# Tuning an antibody against a DUF4242 protein

The target is a DUF4242 domain-containing protein from Bacteroidota.

Target sequence: MKKFIIERELPGAGKLTPSELKSIATKSCEVVDNLEAQYHWIQTFVTDNKLYCVHIAPDRETVLEHARQGGFPADKVSEVRSIMDPTTSA

The site combines a strand and loop around Glu9, Leu10 and Pro11, a helical face carrying Glu20, Ile24 and Lys27, and a loop running from Gly71 to Pro73. The binder is an antibody Fv with a heavy chain (HC) and a light chain (LC), each numbered sequentially.

Starting sequences: VH: QVQLVQSGAEVKKPGASVKVSCKASGYTSYFSYVNWMRQAPGQGLEWMGWILIVPARKTYADKFQGRVTFTLDTSISTAYMELSRLRSDDTAVYYCARTDPEVSSRVLLYWGQGTLVTVSS VL: DVVMTQSPLSLPVTLGQPASISCRSSQSLVDDDGKTRLHWYLQKPGQSPQLLIYLVSKRASGVPDRFSGSGSGTDFTLKISRVEAEDVGVYYCMQSRYLPYTFGQGTKLEIK

Folding the sequences together gives this model.
């Protein structure tokens, strides 16, 4: 299982209300539930016109299949190779 | 393949309103934008705004703010554009166009056939 | 609003010859993600517009490779290497970097 960051262009995303975000999240959860492969949506960072999604999946092809089934943009898919934070300095 | 079919031509008097429909058939993404454009006779294209399908969030070009309303009826895969307080210079062909997120959220990929709205006294 | 200026506005061309259409924007169309949001549409006689080229140089599905786009920043070009009869119509450039989205005036391509 690998971790991916998916960049998704969604013009106006930063103006989405909590109820509008709930609508998107509901659809995303439905797509995840319908996948045969193990697939974990961890979180999504919402910026002015772009989403940064963090997913755990077996491979890049499964990430693209999730996007296709859900009709989500998948403008860039990056595999996470390592993670660092302030504790890495210790 | 996505096809967009718009409602038929309309003749209106100044001060009236018009509501144009845009029905999608074929596979469509829930995360696409329905854009509305118009084209006056012999003129170029003018963008009027969009509605994102899920959620049904609208953005209007400033020029049309207060006169235009975008709505959706997702049960019949149809988007609507209503333009009120019509003037003779609103005479145009009105187009809907949808994005496909597999291509780009900002590219008008699928176009309806257009709806002629004529505003005359 | 971003002003999109096309030239020429009328382009008579002999069949089989190349054609070139220029589009200039009043502002840079380079977005924060490095993409340049300039697209080309063809409106054939009696039809709605159809996408030809997106993001400066990417051909839409089904568009022949005799169509190519190039440019950067504010200056863009659509080229047709060999004009065919089916290429007749009005060509529009369009920017989607800034709201409202704006189109060029159109270039009417005709066969001499």
């Amino acid at each position: 299982m690998k971790k991916f960051i998916i960049e998704r262009e969604l013009p106006g995303a930063g103006k989405l209300t909590p109820s509008e975000l709930k609508s998107i999240a509901t659809k995303s959860c439905e797509v995840v539930d319908n996948l045969e492969a193990q697939y974990h949506w961890i979180q999504t960072f919402v910026t002015d016109n772009k989403l940064y999604c963090v997913h755990i999946a077996p491979d890049r092809e499964t990430v693209l299949e999730h996007a296709r089934q859900g009709g989500f943009p998948a403008d860039k898919v990056s595999e996470v190779r390592s993670i660092m934070d302030p504790t890495t300095s210790a | 393949q996505v096809q967009l079919v718009q409602s038929g031509a309309e003749v209106k008097k100044p001060g009236a309103s018009v509501k144009v429909s845009c029905k999608a058939s074929g596979y469509t993404s829930y995360f696409s934008y329905v854009n509305w454009m118009r084209q006056a006779p012999g003129q170029g294209l003018e963008w009027m705004g969009w509605i994102l399908i899920v959620p049904a969030r609208k953005t209007y070009a400033d020029k049309f703010q207060g006169r235009v309303t975008f709505t959706l009826d997702t049960s019949i895969s149809t988007a609507y554009m209503e333009l009120s307080r019509l003037r003779s210079d609103d005479t145009a062909v009105y187009y809907c166009a949808r994005t496909d997120p597999e291509v780009s959220s900002r590219v008008l990929l699928y176009w309806g056939q257009g709806t002629l709205v004529t505003v005359s006294s | 609003d971003v002003v999109m200026t096309q030239s020429p506005l009328s382009l008579p061309v002999t069949l089989g010859q190349p054609a070139s259409i220029s589009c200039r924007s009043s502002q840079s169309l380079v977005d924060d993600d490095g993409k340049t949001r300039l697209h080309w549409y063809l409106q054939k006689p009696g039809q709605s517009p159809q996408l030809l080229i997106y993001l400066v140089s990417k051909r839409a599905s089904g568009v022949p490779d005799r169509f190519s786009g190039s440019g950067s920043g504010t200056d863009f070009t659509l080229k047709i290497s060999r004009v065919e009869a089916e290429d007749v119509g009005v060509y529009y450039c369009m920017q989607s970097r800034y709201l409202p989205y704006t189109f060029g005036q159109g270039t009417k391509l005709e066969i001499k």

All structures and changes in binding here are a computer model's predictions, with nothing measured. Each trial is compared with the parent sequence, meaning the best design so far.

## 1. HC Tyr33Val/Arg106Asn

Q: HC Tyr33 rests on target Leu10 and Pro11 and hydrogen-bonds to the Pro11 backbone. HC Arg106 touches Pro11 and forms a salt bridge with target Glu9. What happens when both get shorter?

A: Predicted affinity is far lower, and the parent stays. The variant cannot be placed reliably on the target. Losing the ring, the charge or both could be responsible.

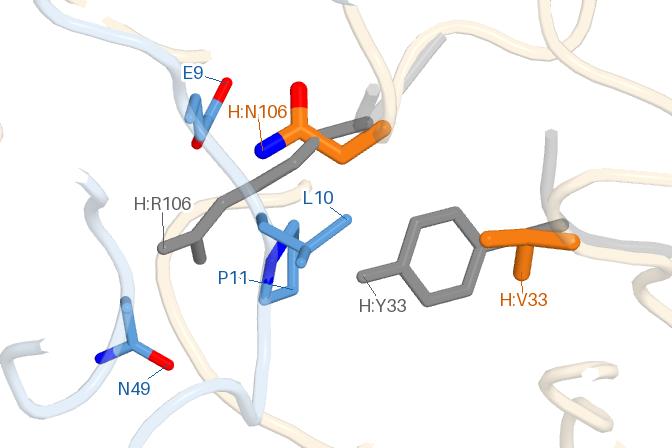
HC Tyr33Val/Arg106Asn laid onto the parent's pose, with old side chains gray, new ones orange, and target Glu9, Leu10, Pro11 and Asn49 blue. Only one of the repeated predictions is pictured each time, with dashes for its possible hydrogen bonds; the text follows the consensus of the predictions, so the two can differ.

## 2. HC Arg57His

Q: HC Arg57 lies against target Lys15 and Glu20, with a hydrogen bond to the former's backbone and a salt bridge to the latter. How does histidine compare?

A: It gives higher predicted affinity and joins the parent sequence. His57 still touches both residues, hydrogen-bonds to Glu20 and adds contact with target Leu16. The compact ring's fit may outweigh the lost salt bridge and backbone bond.

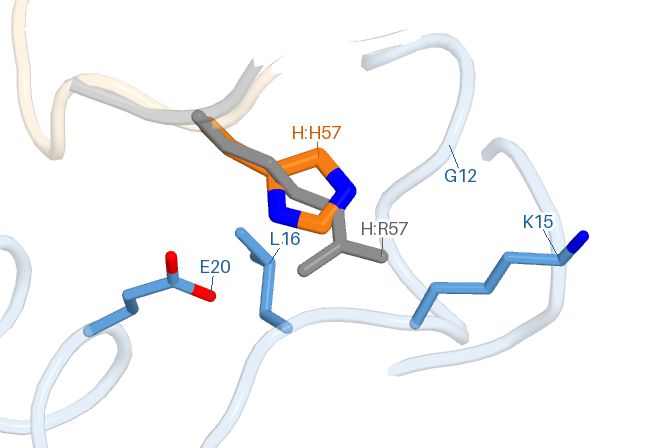
HC Arg57His beside target Lys15, Leu16 and Glu20.

## 3. HC Arg106Lys/LC Asp33Thr

Q: HC Arg106 pairs with target Glu9 and touches Pro11, while LC Asp33 only grazes target Lys50. What do lysine and threonine do here?

A: The pair has much lower predicted affinity and is dropped. No dependable pose emerges. Lysine keeps the charge but lacks arginine's flat, hydrogen-bonding guanidinium group, which may matter, though the LC mutation could also be to blame.

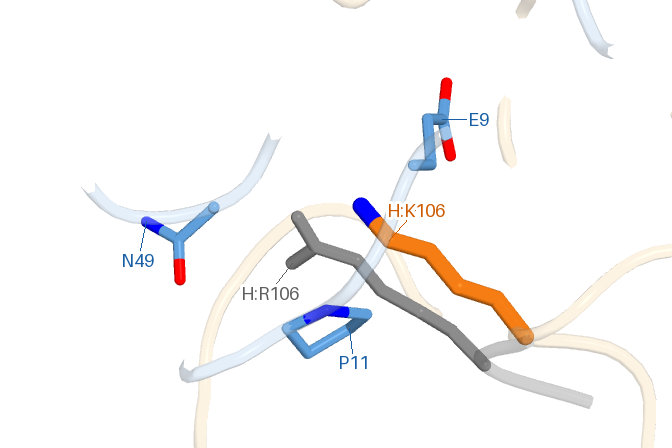
HC Arg106Lys with target Glu9, Pro11 and Asn49.

## 4. LC Asp31Lys

Q: LC Asp31 sits near target Glu9, putting two negative charges close together. What follows from reversing the binder's charge?

A: Predicted affinity is far lower, so aspartate stays. The binding pose is uncertain, leaving no contacts to explain the result. Glu9 already pairs with HC Arg106 and LC Arg37 in the starting design, so another positive charge may upset that cluster.

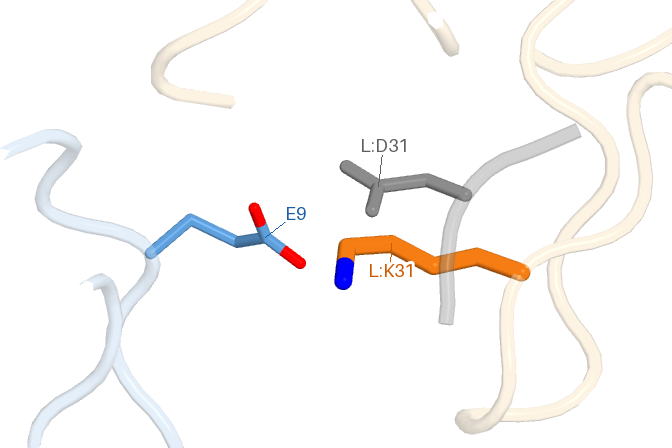
LC Asp31Lys near target Glu9.

## 5. HC Pro55Trp

Q: HC Pro55 nestles against target Leu16, Glu20 and Ile24. How does tryptophan fare in its place?

A: This variant comes out much lower in predicted affinity and is set aside. The model finds no convincing way to dock it. The double ring is probably too large for a position so close to the helix.

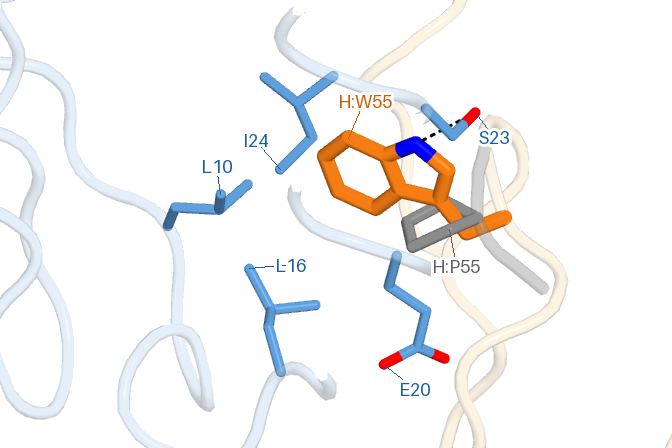
HC Pro55Trp among target Leu16, Glu20 and Ile24.

## 6. HC Tyr30Asp

Q: HC Tyr30 leans on target Lys27 and hydrogen-bonds to it. What changes with aspartate?

A: Predicted affinity is far higher, and the mutation is carried forward alongside HC Arg57His. Asp30 stays against Lys27 and now forms a salt bridge with it. Elsewhere, HC Glu102 gains contact with target Pro73. Giving the lysine an oppositely charged partner is the likeliest source of the gain.

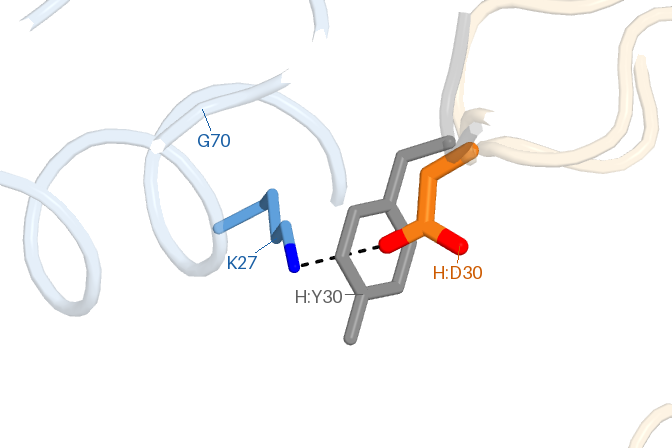
HC Tyr30Asp with target Lys27 and Gly70.

## 7. HC Phe31Ile/Pro55Trp

Q: HC Phe31 contacts target Ile24, Lys27 and Phe72, and HC Pro55 meets target Leu16, Glu20 and Ile24. What if the first shrinks while the second grows?

A: The result is much lower predicted affinity, and neither mutation is kept. The complex has no reliable pose. Pro55Trp was similarly damaging alone, so this trial says little about Phe31Ile.

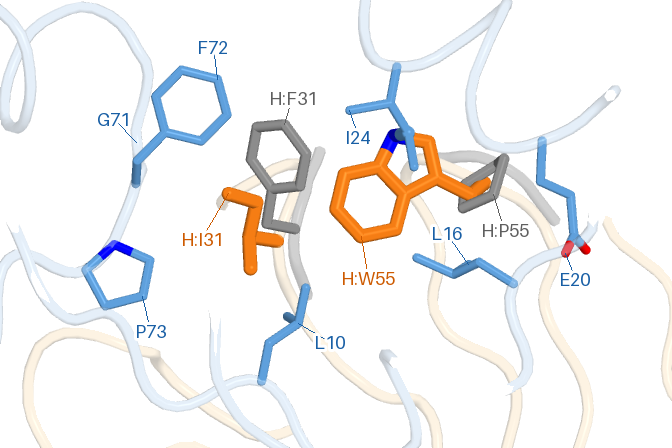
HC Phe31Ile/Pro55Trp around target Leu16, Glu20, Ile24 and Phe72.

## 8. HC Pro101Tyr

Q: HC Pro101 sits against target Pro73. What is the effect of an aromatic ring here?

A: Predicted affinity ends up far lower, so proline remains. Tyr101 reaches target Ala67, Arg68 and Gly71 as well as Pro73, and HC Ser29 settles against Gly71. However, HC His57, Glu102 and Ser105 lose their packing against target Lys15, Pro73 and Pro11, respectively. Making room for the ring seems to disturb the wider interface.

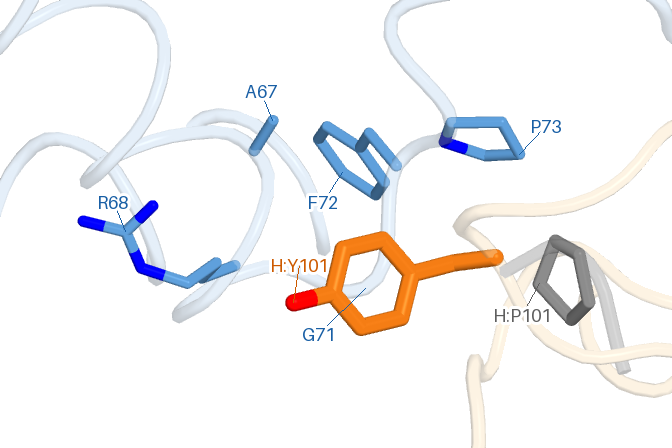
HC Pro101Tyr with target Ala67, Arg68, Gly71 and Pro73.

## 9. HC Tyr27Thr

Q: HC Tyr27 just brushes target Gly71. How does the smaller threonine compare?

A: Predicted affinity is about the same, and the parent is retained. Thr27 makes no lasting target contact. HC Ser105 gains a hydrogen bond to the target Glu9 backbone, while HC Glu102 leaves target Pro73. Position 27 appears to contribute little.

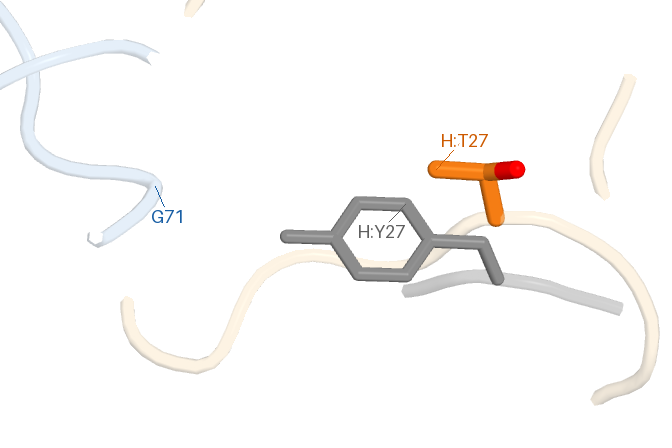
HC Tyr27Thr near target Gly71.

## 10. HC Pro55Tyr

Q: What happens when tyrosine takes over from HC Pro55 against target Leu16, Glu20 and Ile24?

A: With predicted affinity far lower, the parent stands. As with tryptophan, the model cannot settle on a pose, which strengthens the inference that this spot has little room for an aromatic side chain.

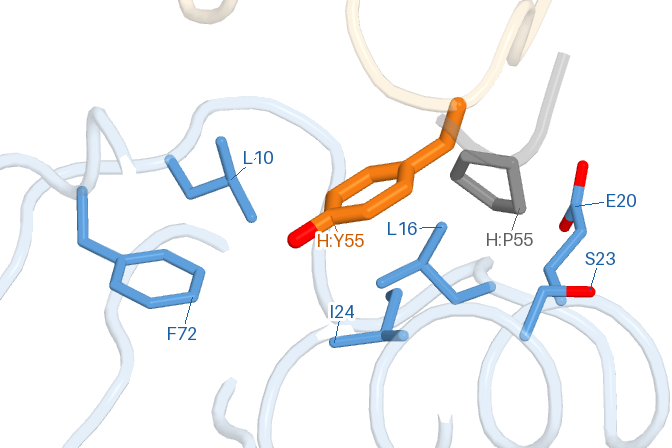
HC Pro55Tyr beside target Leu16, Glu20 and Ile24.

## 11. HC Glu102Gly

Q: HC Glu102 touches target Pro73. What does removing its side chain do?

A: It leaves predicted affinity essentially unchanged, and the mutation is not adopted. Gly102 has no persistent contact, while HC Ser105 picks up a hydrogen bond to the target Glu9 backbone. The glutamate's contact looks dispensable or easily offset.

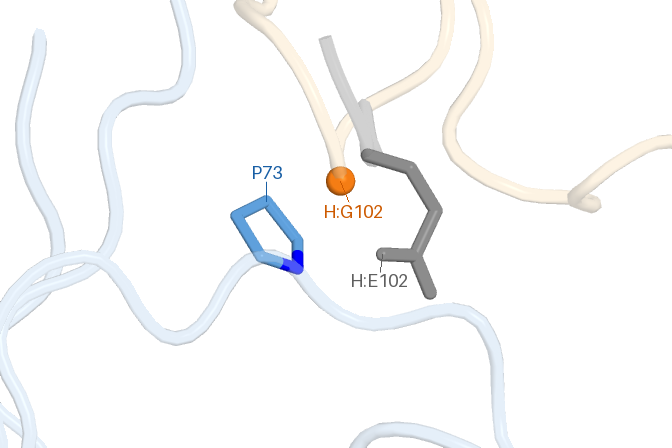
HC Glu102Gly next to target Pro73.

## 12. HC Leu52Tyr

Q: HC Leu52 makes a hydrophobic contact with target Leu10. How does tyrosine do there?

A: Tyrosine gives much lower predicted affinity, so leucine stays. Tyr52 still meets Leu10, but HC Phe31 loses contact with target Ile24. The longer, polar-tipped side chain may crowd the neighboring hydrophobic patch.

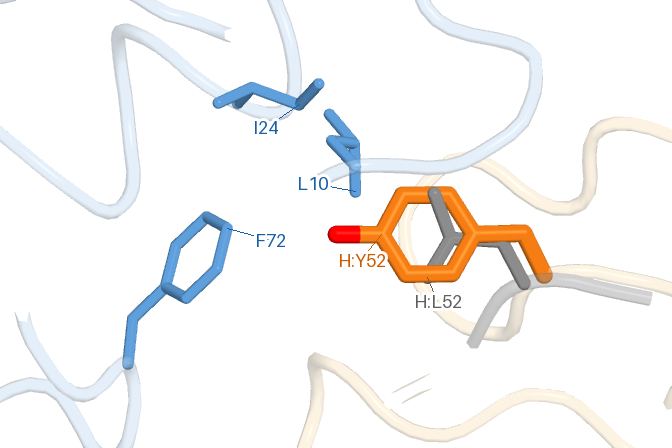
HC Leu52Tyr with target Leu10, Ile24 and Phe72.

## 13. HC Ala56Tyr

Q: HC Ala56 scarcely reaches target Glu20. What comes of extending it to tyrosine?

A: Predicted affinity is far lower, and alanine is kept. Tyr56 also only skims Glu20, and HC Phe31 again comes away from target Ile24. The added bulk may shift the binder's loops while offering nothing in return.

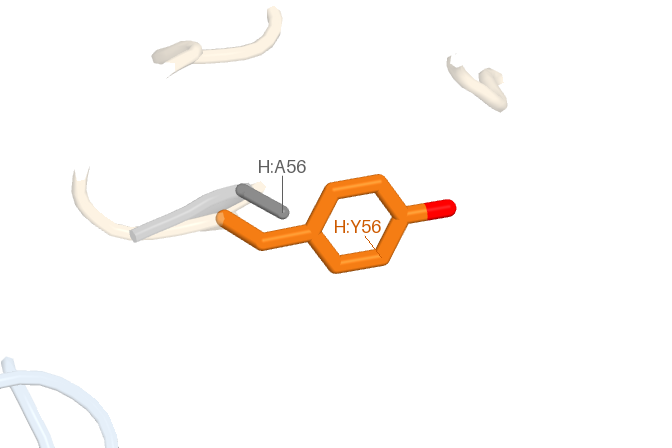
HC Ala56Tyr, with no target residue close enough to be drawn.

## 14. HC Pro55Ala/Ser105Pro

Q: HC Pro55 contacts target Leu16, Glu20 and Ile24, and HC Ser105 touches target Pro11. What if one loop loses a proline and the other gains one?

A: Predicted affinity is higher, and both mutations enter the parent sequence. Ala55 keeps Glu20 and Ile24 but gives up Leu16, while Pro105 lies against target Glu9 and Pro11. HC Ser29 gains packing against target Gly71, and HC Arg106 loses its packing against Glu9 but keeps the salt bridge.

Alanine may suit the tight space by the helix, and proline may stiffen its loop in a useful shape. Neither is tested alone, so the credit cannot be assigned.

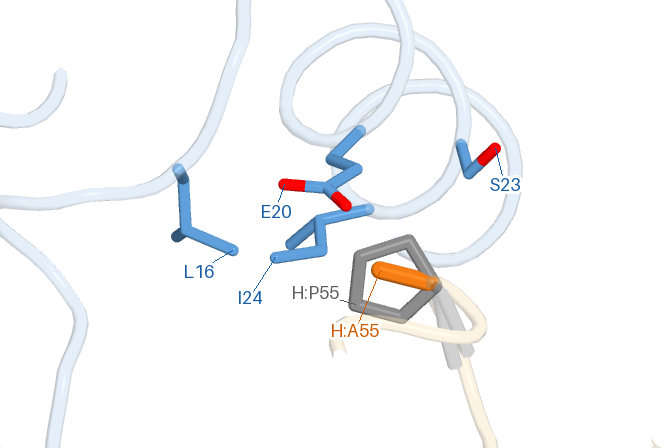
HC Pro55Ala with target Leu16, Glu20, Ser23 and Ile24.

## 15. HC Phe31Ile/Glu102Leu

Q: HC Phe31 lies among target Ile24, Lys27 and Phe72, and HC Glu102 meets target Pro73. How do two branched hydrophobic residues compare?

A: Together they give lower predicted affinity, leaving the parent in place. Ile31 touches target Gly71 and Phe72 but no longer Ile24 or Lys27, and Leu102 finds no stable partner. HC Arg106 regains packing against target Glu9, while HC Ser29 loses it against Gly71. Since position 102 tolerates glycine, the missing phenyl ring is the likelier cause, though this trial does not isolate it.

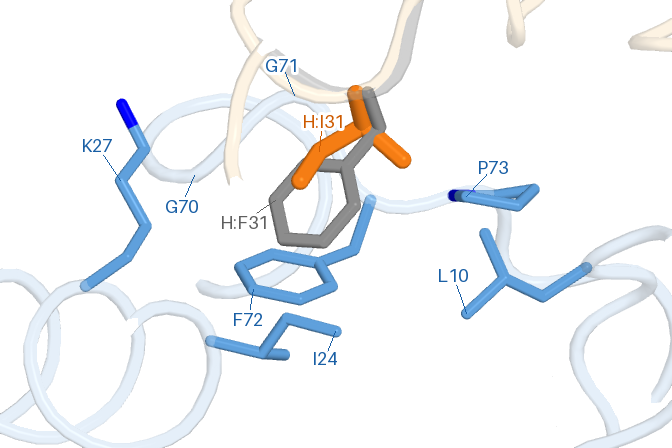
HC Phe31Ile among target Ile24, Lys27, Gly71 and Phe72.

## 16. HC Tyr33Trp

Q: HC Tyr33 covers target Leu10 and Pro11 and hydrogen-bonds to the Pro11 backbone. What happens with a different aromatic residue?

A: Predicted affinity is much lower, so tyrosine remains. Trp33 touches the same residues but lacks the hydrogen bond. HC Phe31, Leu52 and Glu102 also lose contact with target Lys27, Leu10 and Pro73, respectively. Tyrosine's size and hydroxyl probably both matter.

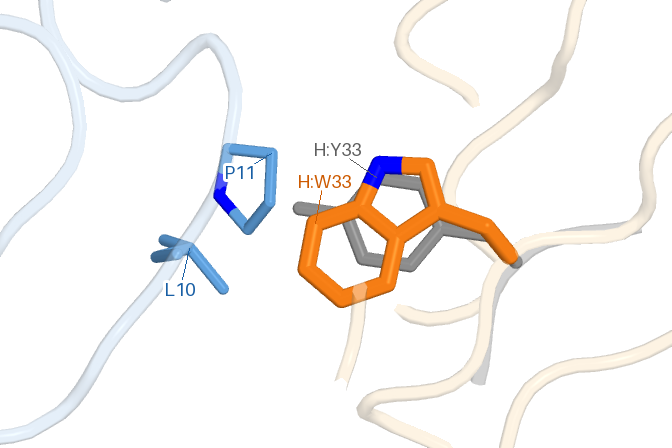
HC Tyr33Trp against target Leu10 and Pro11.

## The best design

The top-ranked design carries HC Tyr30Asp/Pro55Ala/Arg57His/Ser105Pro, and its predicted affinity is far higher than that of the starting design.

Final sequences: VH: QVQLVQSGAEVKKPGASVKVSCKASGYTSDFSYVNWMRQAPGQGLEWMGWILIVAAHKTYADKFQGRVTFTLDTSISTAYMELSRLRSDDTAVYYCARTDPEVSPRVLLYWGQGTLVTVSS VL: DVVMTQSPLSLPVTLGQPASISCRSSQSLVDDDGKTRLHWYLQKPGQSPQLLIYLVSKRASGVPDRFSGSGSGTDFTLKISRVEAEDVGVYYCMQSRYLPYTFGQGTKLEIK

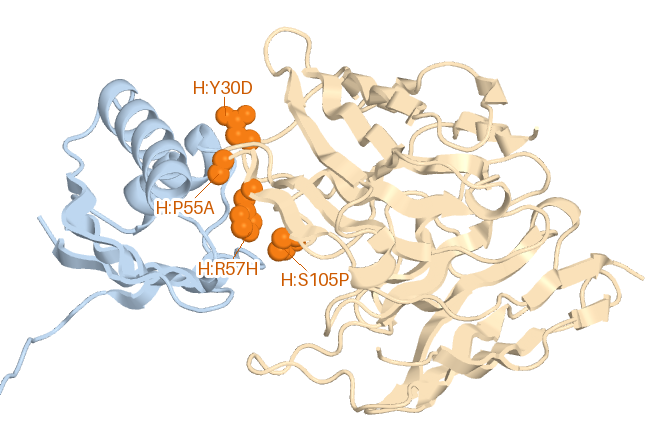
The final complex, with the target pale blue, the binder pale orange and the side chains that differ from the start as orange spheres.

## What this target wants

Along the target's helical face, the predictions favor aspartate at HC 30 to pair with Lys27 and histidine at HC 57 against Lys15, Leu16 and Glu20. They prefer small residues at HC 55 and 56, and probably phenylalanine at HC 31 to span target Ile24 and Phe72.

Around target Glu9, Leu10 and Pro11, they favor a hydrogen-bonding tyrosine at HC 33 and leucine at HC 52. Proline at HC 105 and arginine at HC 106 also look suitable, though the evidence comes only from paired mutations. Against target Pro73, the compact HC Pro101 is preferred to tyrosine, while HC 27 and 102 tolerate smaller residues.

The main thing to avoid is added aromatic bulk: at HC 33, 52, 55, 56 and 101, it gives far lower predicted affinity, even where it makes new contacts. The predictions also disfavor lysine at LC 31, despite the opposite charge of nearby target Glu9.